The starting design is a nanobody of 125 residues set against a DUF397 domain-containing protein from Nocardia. Each chain is numbered sequentially, without an antibody numbering scheme.

Target: MRSKWFKSSFSGSEHTCVEVRFAGDLVLVRDSKYLRDASNDPAAQPVIEVAAELWQVFLDLATGVEQGVFDGVPSVEVKGDGRVVLRAEDGTVLAYTSGEWDAFIAGIRSAEFCLVA

Starting nanobody: QVQLQESGGGLVQAGGSLRLSCAASGRTDSIVLMGWFRQAPGKEREFVAAIIIRYGIIKYVDSVKGRFTISRDNSKNTVYLEMNSLKPEDTAVYYCGASTVYRRGLYRESAYDYWGQGTQVTVSS

Folding the sequences together gives this model.
């Protein structure tokens, strides 16, 4: 189980990305590009939390395998320009470019984000 | 469409047990969510337990945790509510609900499109 922040192997080392961390009974999601803006406060970096038992639901929503709205799972909205917005129930928002999201999806399809072997 | 039939209600003394069944028929392969609600006289229908079918995810209202168990028989399209250590406060009509669409708020009646007729559970002191 990965206890540190990691990203899809399909994300280049120079690209901003979806970052994920497994933290016991929670899975944490953040946006690596938040810290590229030096005016952003590192202590205020937005993080979406998903209960571990709901993680597979989120992965299925992300890939389109599953549809609908689930309690405790952030919504996945694909904008007309290809950007993707995640919205948690508590109002936390993460926004990704189509490239960042495509790399994340490729990682999901390669089983890089599974909690259980 | 989907039809739901509850059974298993009855009169039981405090501390006793009952097992409720909810049999689904019709287009059961489209059901994604099944749950149990209850309504005591003069009160609103309240959430008891639910199962998200694809993932086996189970939720309970706090007042029944450790006493009630929801389960599903995959071969019979039937959901059960095993009720142990029953209290007079558990007295209510128990309703089975189902939905073919995931909606936020699975604790709410509005998340369910199909309902059974209800089965009475009475717990005497």
């Amino acid at each position: 189980m990965r206890s540190k922040w990691f990203k899809s192997s399909f994300s280049g080392s120079e690209h901003t990305c979806v970052e994920v961390r497994f933290a016991g009974d929670l899975v944490l999601v953040r946006d690596s590009k938040y810290l590229r803006d030096a005016s952003n406060d590192p202590a205020a970096q937005p993080v979406i939390e998903v209960a571990a038992e709901l993680w597979q639901v989120f992965l299925d929503l992300a890939t389109g395998v599953e549809q609908g709205v689930f309690d405790g799972v952030p919504s996945v909205e694909v904008k007309g320009d290809g950007r993707v917005v995640l919205r948690a129930e508590d109002g936390t928002v993460l926004a990704y470019t189509s490239g960042e999201w495509d790399a994340f999806i490729a990682g999901i399809r390669s089983a890089e984000f599974c909690l259980v072997a | 469409q989907v039809q739901l039939q509850e059974s298993g209600g009855g009169l039981v003394q405090a501390g006793g047990s009952l097992r409720l069944s909810c049999a689904a028929s019709g287009r059961t392969d489209s059901i994604v969510l099944m749950g149990w609600f209850r309504q005591a006289p003069g009160k609103e229908r309240e959430f008891v337990a639910a199962i998200i079918i694809r993932y086996g995810i189970i939720k309970y209202v706090d007042s029944v945790k450790g006493r009630f168990t929801i389960s599903r028989d995959n071969s019979k399209n039937t959901v059960y509510l095993e009720m142990n250590s029953l209290k007079p406060e558990d007295t209510a009509v128990y309703y089975c609900g189902a939905s073919t669409v995931y909606r936020r708020g699975l604790y709410r009646e509005s998340a369910y499109d199909y309902w059974g007729q209800g089965t009475q559970v009475t717990v005497s002191s």

The binder's CDR2 lies against the target's helical residues E53, L54, V57 and D60 and reaches E66 and F70 in a nearby loop. CDR3 runs along that loop, hydrogen bonding through its backbone to the target's V69 and D71. All structures and outcomes here are computed predictions, not measurements. Each trial edits the parent sequence, the best design up to that point.

## Trial 1: L33T

L33T puts a small polar side chain in the binder's CDR1, where leucine makes no steady contact with the target. The variant ranks about level with the parent sequence and is not kept. T33 also stays clear of the target. Elsewhere, the binder's R104 gains packing on the target's F70, while its K59 loses a salt bridge to E53 and its Y102 a backbone bond to V69.

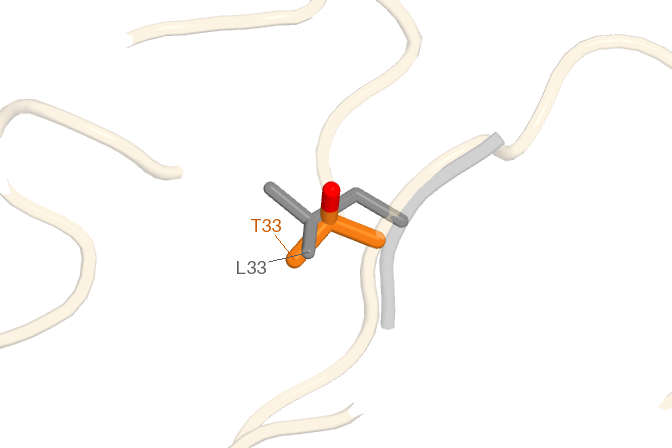
L33T, with no target residue near enough to draw; close-ups show old side chains in gray, new ones in orange and target residues in blue. These views use one predicted model apiece and draw its polar contacts as dashes; the text counts only contacts that most of the models share.

## Trial 2: Y102M

The binder's Y102, in CDR3, rests against the target's E66 and F70 and bonds backbone to backbone with V69. Y102M trades its ring for a flexible chain. The edit is expected to enhance affinity and enters the parent sequence. M102 keeps the V69 bond and the F70 contact but leaves E66. A slimmer side chain may fit this loop more easily.

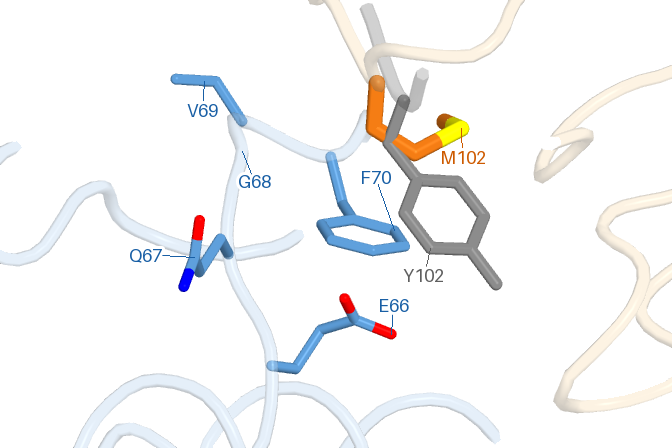
Y102M beside the target's E66, V69 and F70.

## Trial 3: K59T and G105V

K59T removes a CDR2 salt bridge to the target's E53, and G105V adds a branched side chain where the CDR3 backbone bonds to D71. The pair ranks far lower, and no reliable binding pose emerges. The lost charge or a strained backbone could be responsible, but the edits cannot be separated.

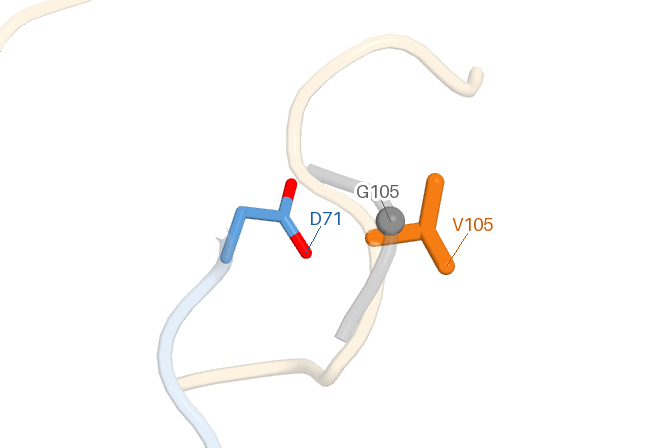
G105V beside the target's D71.

## Trial 4: K59F and G105R

K59F and G105R give larger side chains to the same binder positions, which contact the target's E53 and D71. Together they are expected to reduce affinity. F59 finds no lasting partner, while R105 keeps the backbone bond to D71 without adding a salt bridge. Position 105 can therefore hold a side chain in this pose, though the arginine brings no visible benefit.

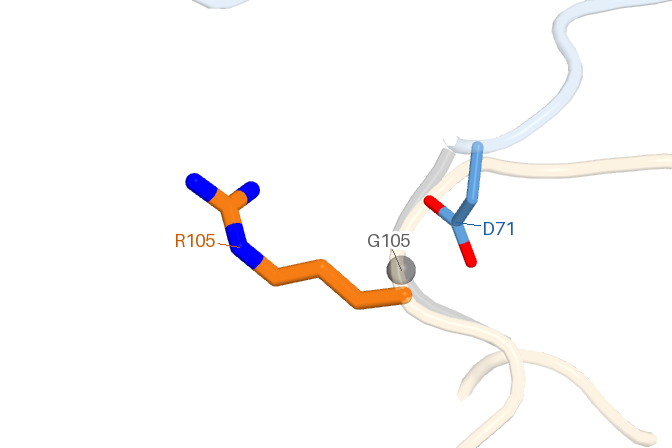
G105R with the target's D71.

## Trial 5: R104M

The binder's R104, in CDR3, lies against the target's V69, D71 and E89, bonds to the backbone of V69 and V73, and forms a salt bridge with E89. R104M keeps a long chain but removes the charge. Predicted affinity falls sharply. M104 retains only the packing on V69, which suggests that arginine's charged, hydrogen-bonding tip anchors this part of CDR3.

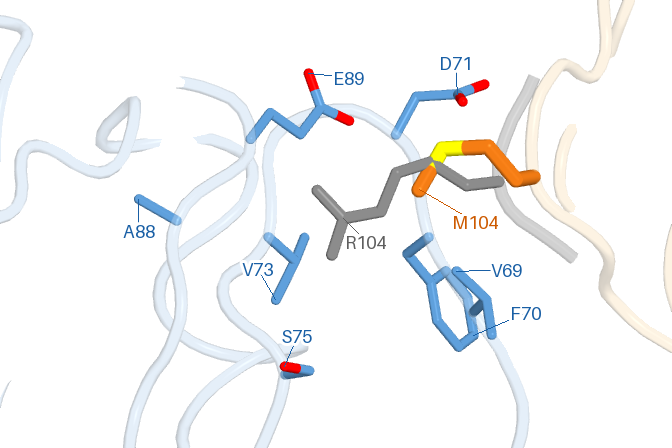
R104M among the target's V69, D71, V73 and E89.

## Trial 6: R103W

R103W places a bulky ring at a CDR3 position that only grazes the target's V69 in the parent sequence. This design ranks far lower. W103 has just as little contact, but CDR2 changes: the binder's I52 loses the target's F70, Y55 loses its packing on E66 and F70, and I57 gains E53. The edit may shift how the whole nanobody sits, since the local contacts do not explain the loss.

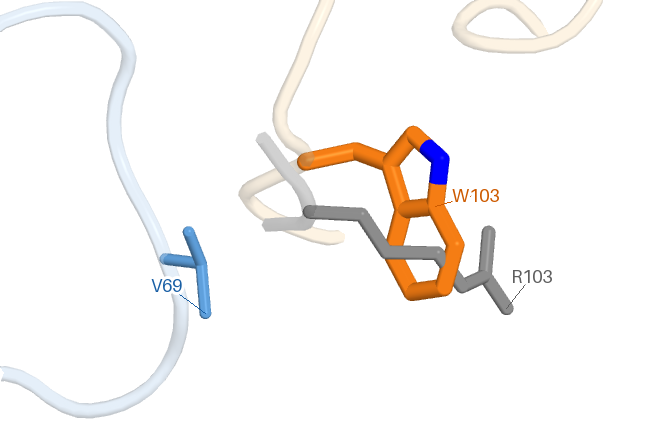
R103W near the target's V69.

## Trial 7: Y55N

The binder's Y55, in CDR2, nestles against the target's V57, D60, E66 and F70 and hydrogen bonds to D60 and E66. Y55N substitutes a short amide. A large reduction in affinity is expected, and the complex can no longer be modelled with confidence. Asparagine probably lacks both the surface to cover V57 and F70 and the reach to meet the acids.

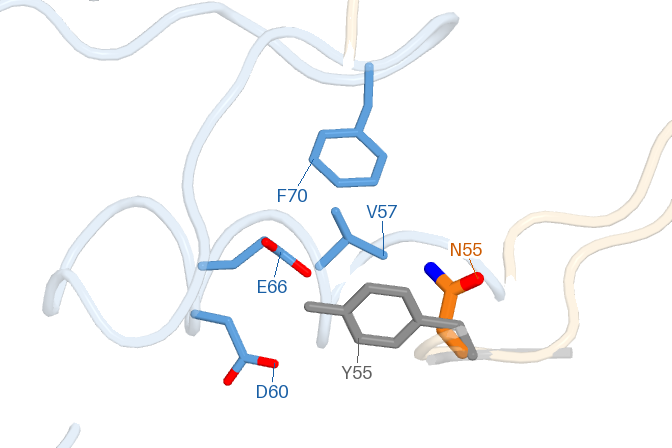
Y55N laid onto the earlier design's pose, with the target's V57, D60, E66 and F70.

## Trial 8: R54S and Y55F

R54S removes the binder's salt bridge to the target's E66, and Y55F removes the hydroxyl from the tyrosine that bonds to D60 and E66. The variant ranks far below the parent sequence and has no dependable pose. An aromatic ring remains, so the loss of polar partners for these acids is a plausible cause, though neither edit is isolated.

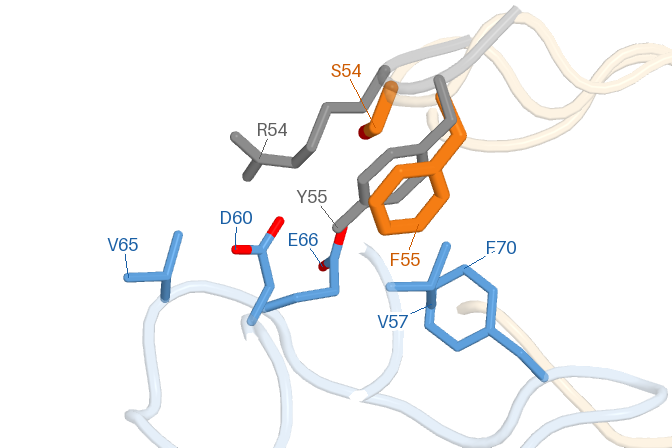
R54S and Y55F laid onto the earlier design's pose, near the target's D60, E66 and F70.

## Trial 9: R54Y and Y55W

R54Y and Y55W put larger rings in place of the CDR2 residues that share the target's E66. These edits are expected to reduce affinity greatly, and the nanobody's placement becomes uncertain. Added aromatic surface apparently cannot replace the positive charge and precisely placed hydroxyl, and it may also crowd the site.

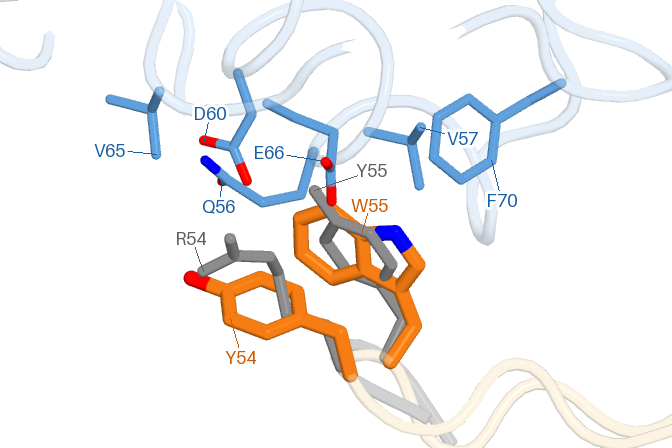
R54Y and Y55W laid onto the earlier design's pose, with the target's V57, D60, E66 and F70.

## Trial 10: T100V and M102Y

T100V alters a CDR3 residue with no steady target contact, and M102Y restores tyrosine where methionine touches the target's V69 and F70. The combination ranks lower. V100 stays off the target, while Y102 recovers its packing on E66. The result agrees with the preference for methionine in trial 2, although T100V may contribute.

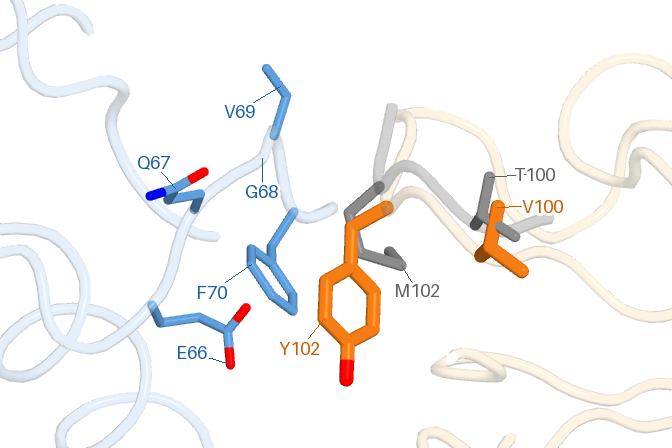
T100V and M102Y, with the target's E66, V69 and F70.

## Trial 11: R104F and G105K

R104F replaces the binder arginine paired with the target's E89, and G105K puts a positive charge on the next residue, whose backbone bonds to D71. Expected affinity drops steeply, with no convincing pose. As with R104M, losing the arginine could be enough, and a neighbouring lysine does not make up for it.

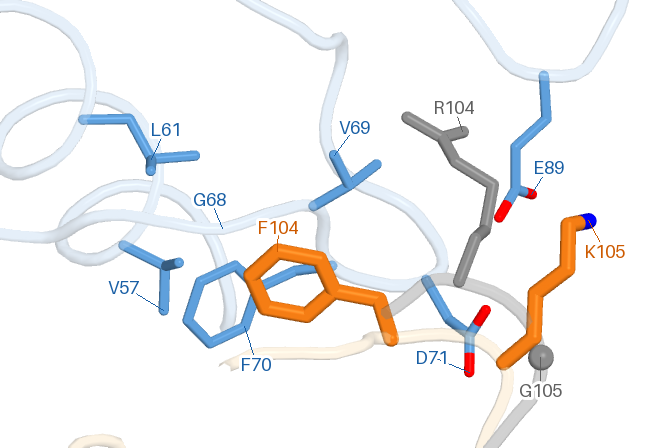
R104F and G105K laid onto the earlier design's pose, near the target's V69, F70, D71 and E89.

## Trial 12: Y55F and L106G

Y55F again strips the hydroxyl from the binder tyrosine bonded to the target's D60 and E66, while L106G removes the side chain of a CDR3 residue whose backbone bonds to D71. The design ranks far lower and yields no trustworthy pose. Suspicion falls on the hydroxyl, also missing in trial 8, but glycine could loosen CDR3 as well.

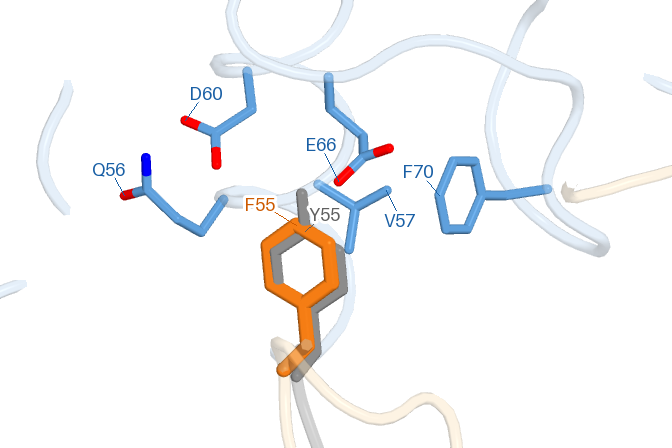
Y55F among the target's V57, D60, E66 and F70.

## Trial 13: L106E

L106E introduces an acid where the binder's backbone bonds to the target's D71. This edit is expected to reduce affinity. The bond disappears, E106 sits close to the similarly charged D71, and the binder's K59 loses its salt bridge to E53. Repulsion between the carboxylates is the likely cause.

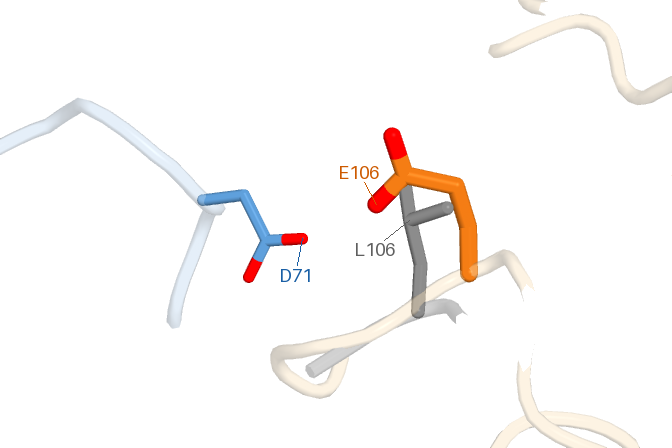
L106E next to the target's D71.

## Trial 14: Y55Q and L106Q

Y55Q and L106Q place glutamine at the binder's contact with the target's V57, D60, E66 and F70, and at its backbone link to D71. The pair ranks far lower, leaving the binding mode unresolved. Glutamine can hydrogen bond but has no ring, so the result fits a need for both features at position 55. The share due to L106Q is unknown.

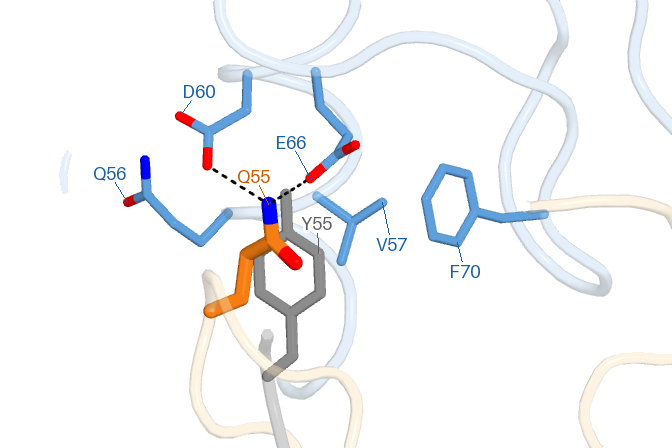
Y55Q with the target's V57, D60, E66 and F70.

## Trial 15: K59N and R104N

K59N and R104N replace the binder's salt-bridge partners for the target's E53 and E89 with short, neutral amides. A large loss of affinity is predicted, and no pose can be assigned reliably. R104N is the stronger suspect, because replacing that arginine alone is costly, whereas the K59 bridge lapses in trial 1 with little effect.

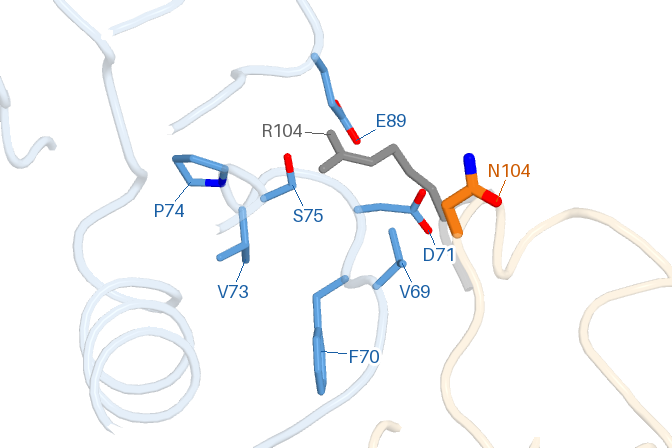
R104N among the target's V69, D71, V73 and E89.

## Trial 16: I58P and L106I

I58P changes a CDR2 residue with no steady target contact, and L106I moves the side-chain branch where the CDR3 backbone bonds to the target's D71. The variant ranks higher and becomes the parent sequence. P58 stays off the target and I106 keeps the bond. The binder's R104 gains packing on the target's F70 as Y55 loses it. Either edit might stiffen its loop usefully, but the contacts offer no clear explanation.

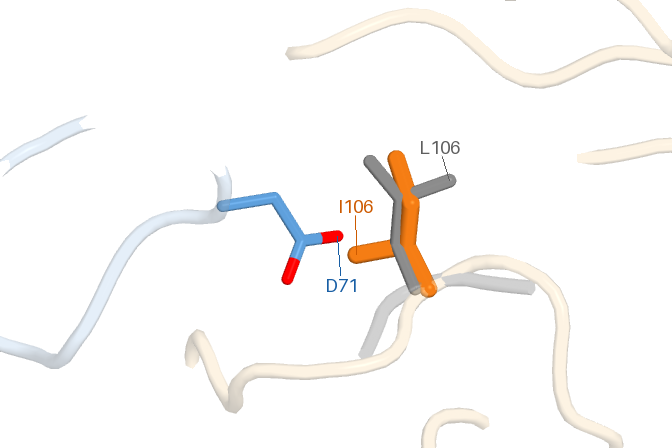
L106I beside the target's D71.

## Trial 17: M102N and Y107D

M102N puts a small amide at the binder position touching the target's V69 and F70, and Y107D adds an acid at a CDR3 position without steady contact. The edits are expected to enhance affinity, and both are kept. N102 retains the earlier contacts, packs against G68, and hydrogen bonds to E66 and the Q67 backbone, while D107 stays off the target. The binder's R103 gains a backbone bond to V69, and K59 loses its bridge to E53. Asparagine's polar fit is an attractive explanation, but Y107D may share the credit.

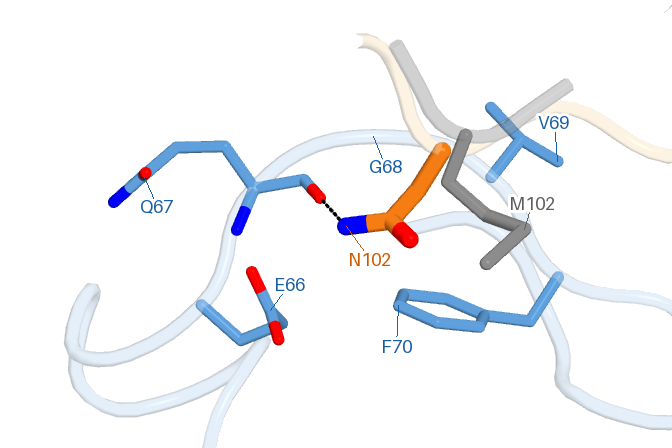
M102N against the target's E66, Q67, G68, V69 and F70.

## The resulting design

The best design overall is that of trial 17, which differs from the start by I58P, Y102N, L106I and Y107D. It ranks far higher than the starting nanobody, and its interface is predicted with confidence.

Final nanobody: QVQLQESGGGLVQAGGSLRLSCAASGRTDSIVLMGWFRQAPGKEREFVAAIIIRYGIPKYVDSVKGRFTISRDNSKNTVYLEMNSLKPEDTAVYYCGASTVNRRGIDRESAYDYWGQGTQVTVSS

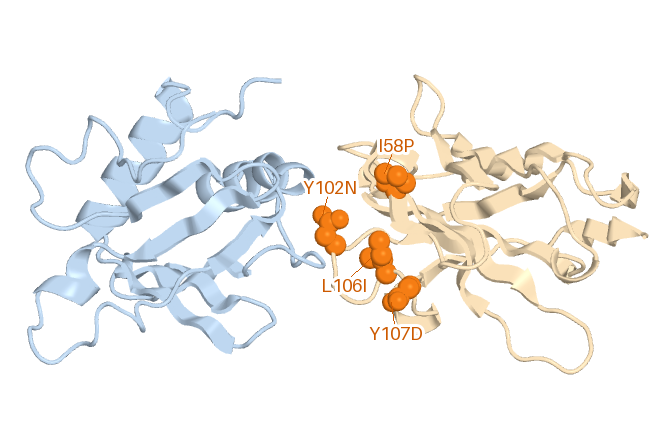
The final complex, with the target in pale blue, the binder in pale orange and side chains that differ from the start as orange spheres.

## What the target wants

The predictions favor a binder that meets the target's acids with well-placed polar groups while covering V57, V69 and F70. In CDR2, position 55 calls for tyrosine, with a ring for V57 and F70 and a hydroxyl for D60 and E66. Arginine at binder position 54 complements E66, although it is never edited alone. The K59 salt bridge to E53 appears dispensable.

In CDR3, the predictions favor arginine at 104, reaching the target's E89, and a backbone that stays bonded to V69 and D71. Position 102 does better with methionine than tyrosine, and the best design has asparagine there. That design also keeps glycine at 105 and carries isoleucine at 106. The changes to avoid are replacing the binder's Y55 or R104, putting tryptophan at 103, and placing an acid at 106, beside the target's D71.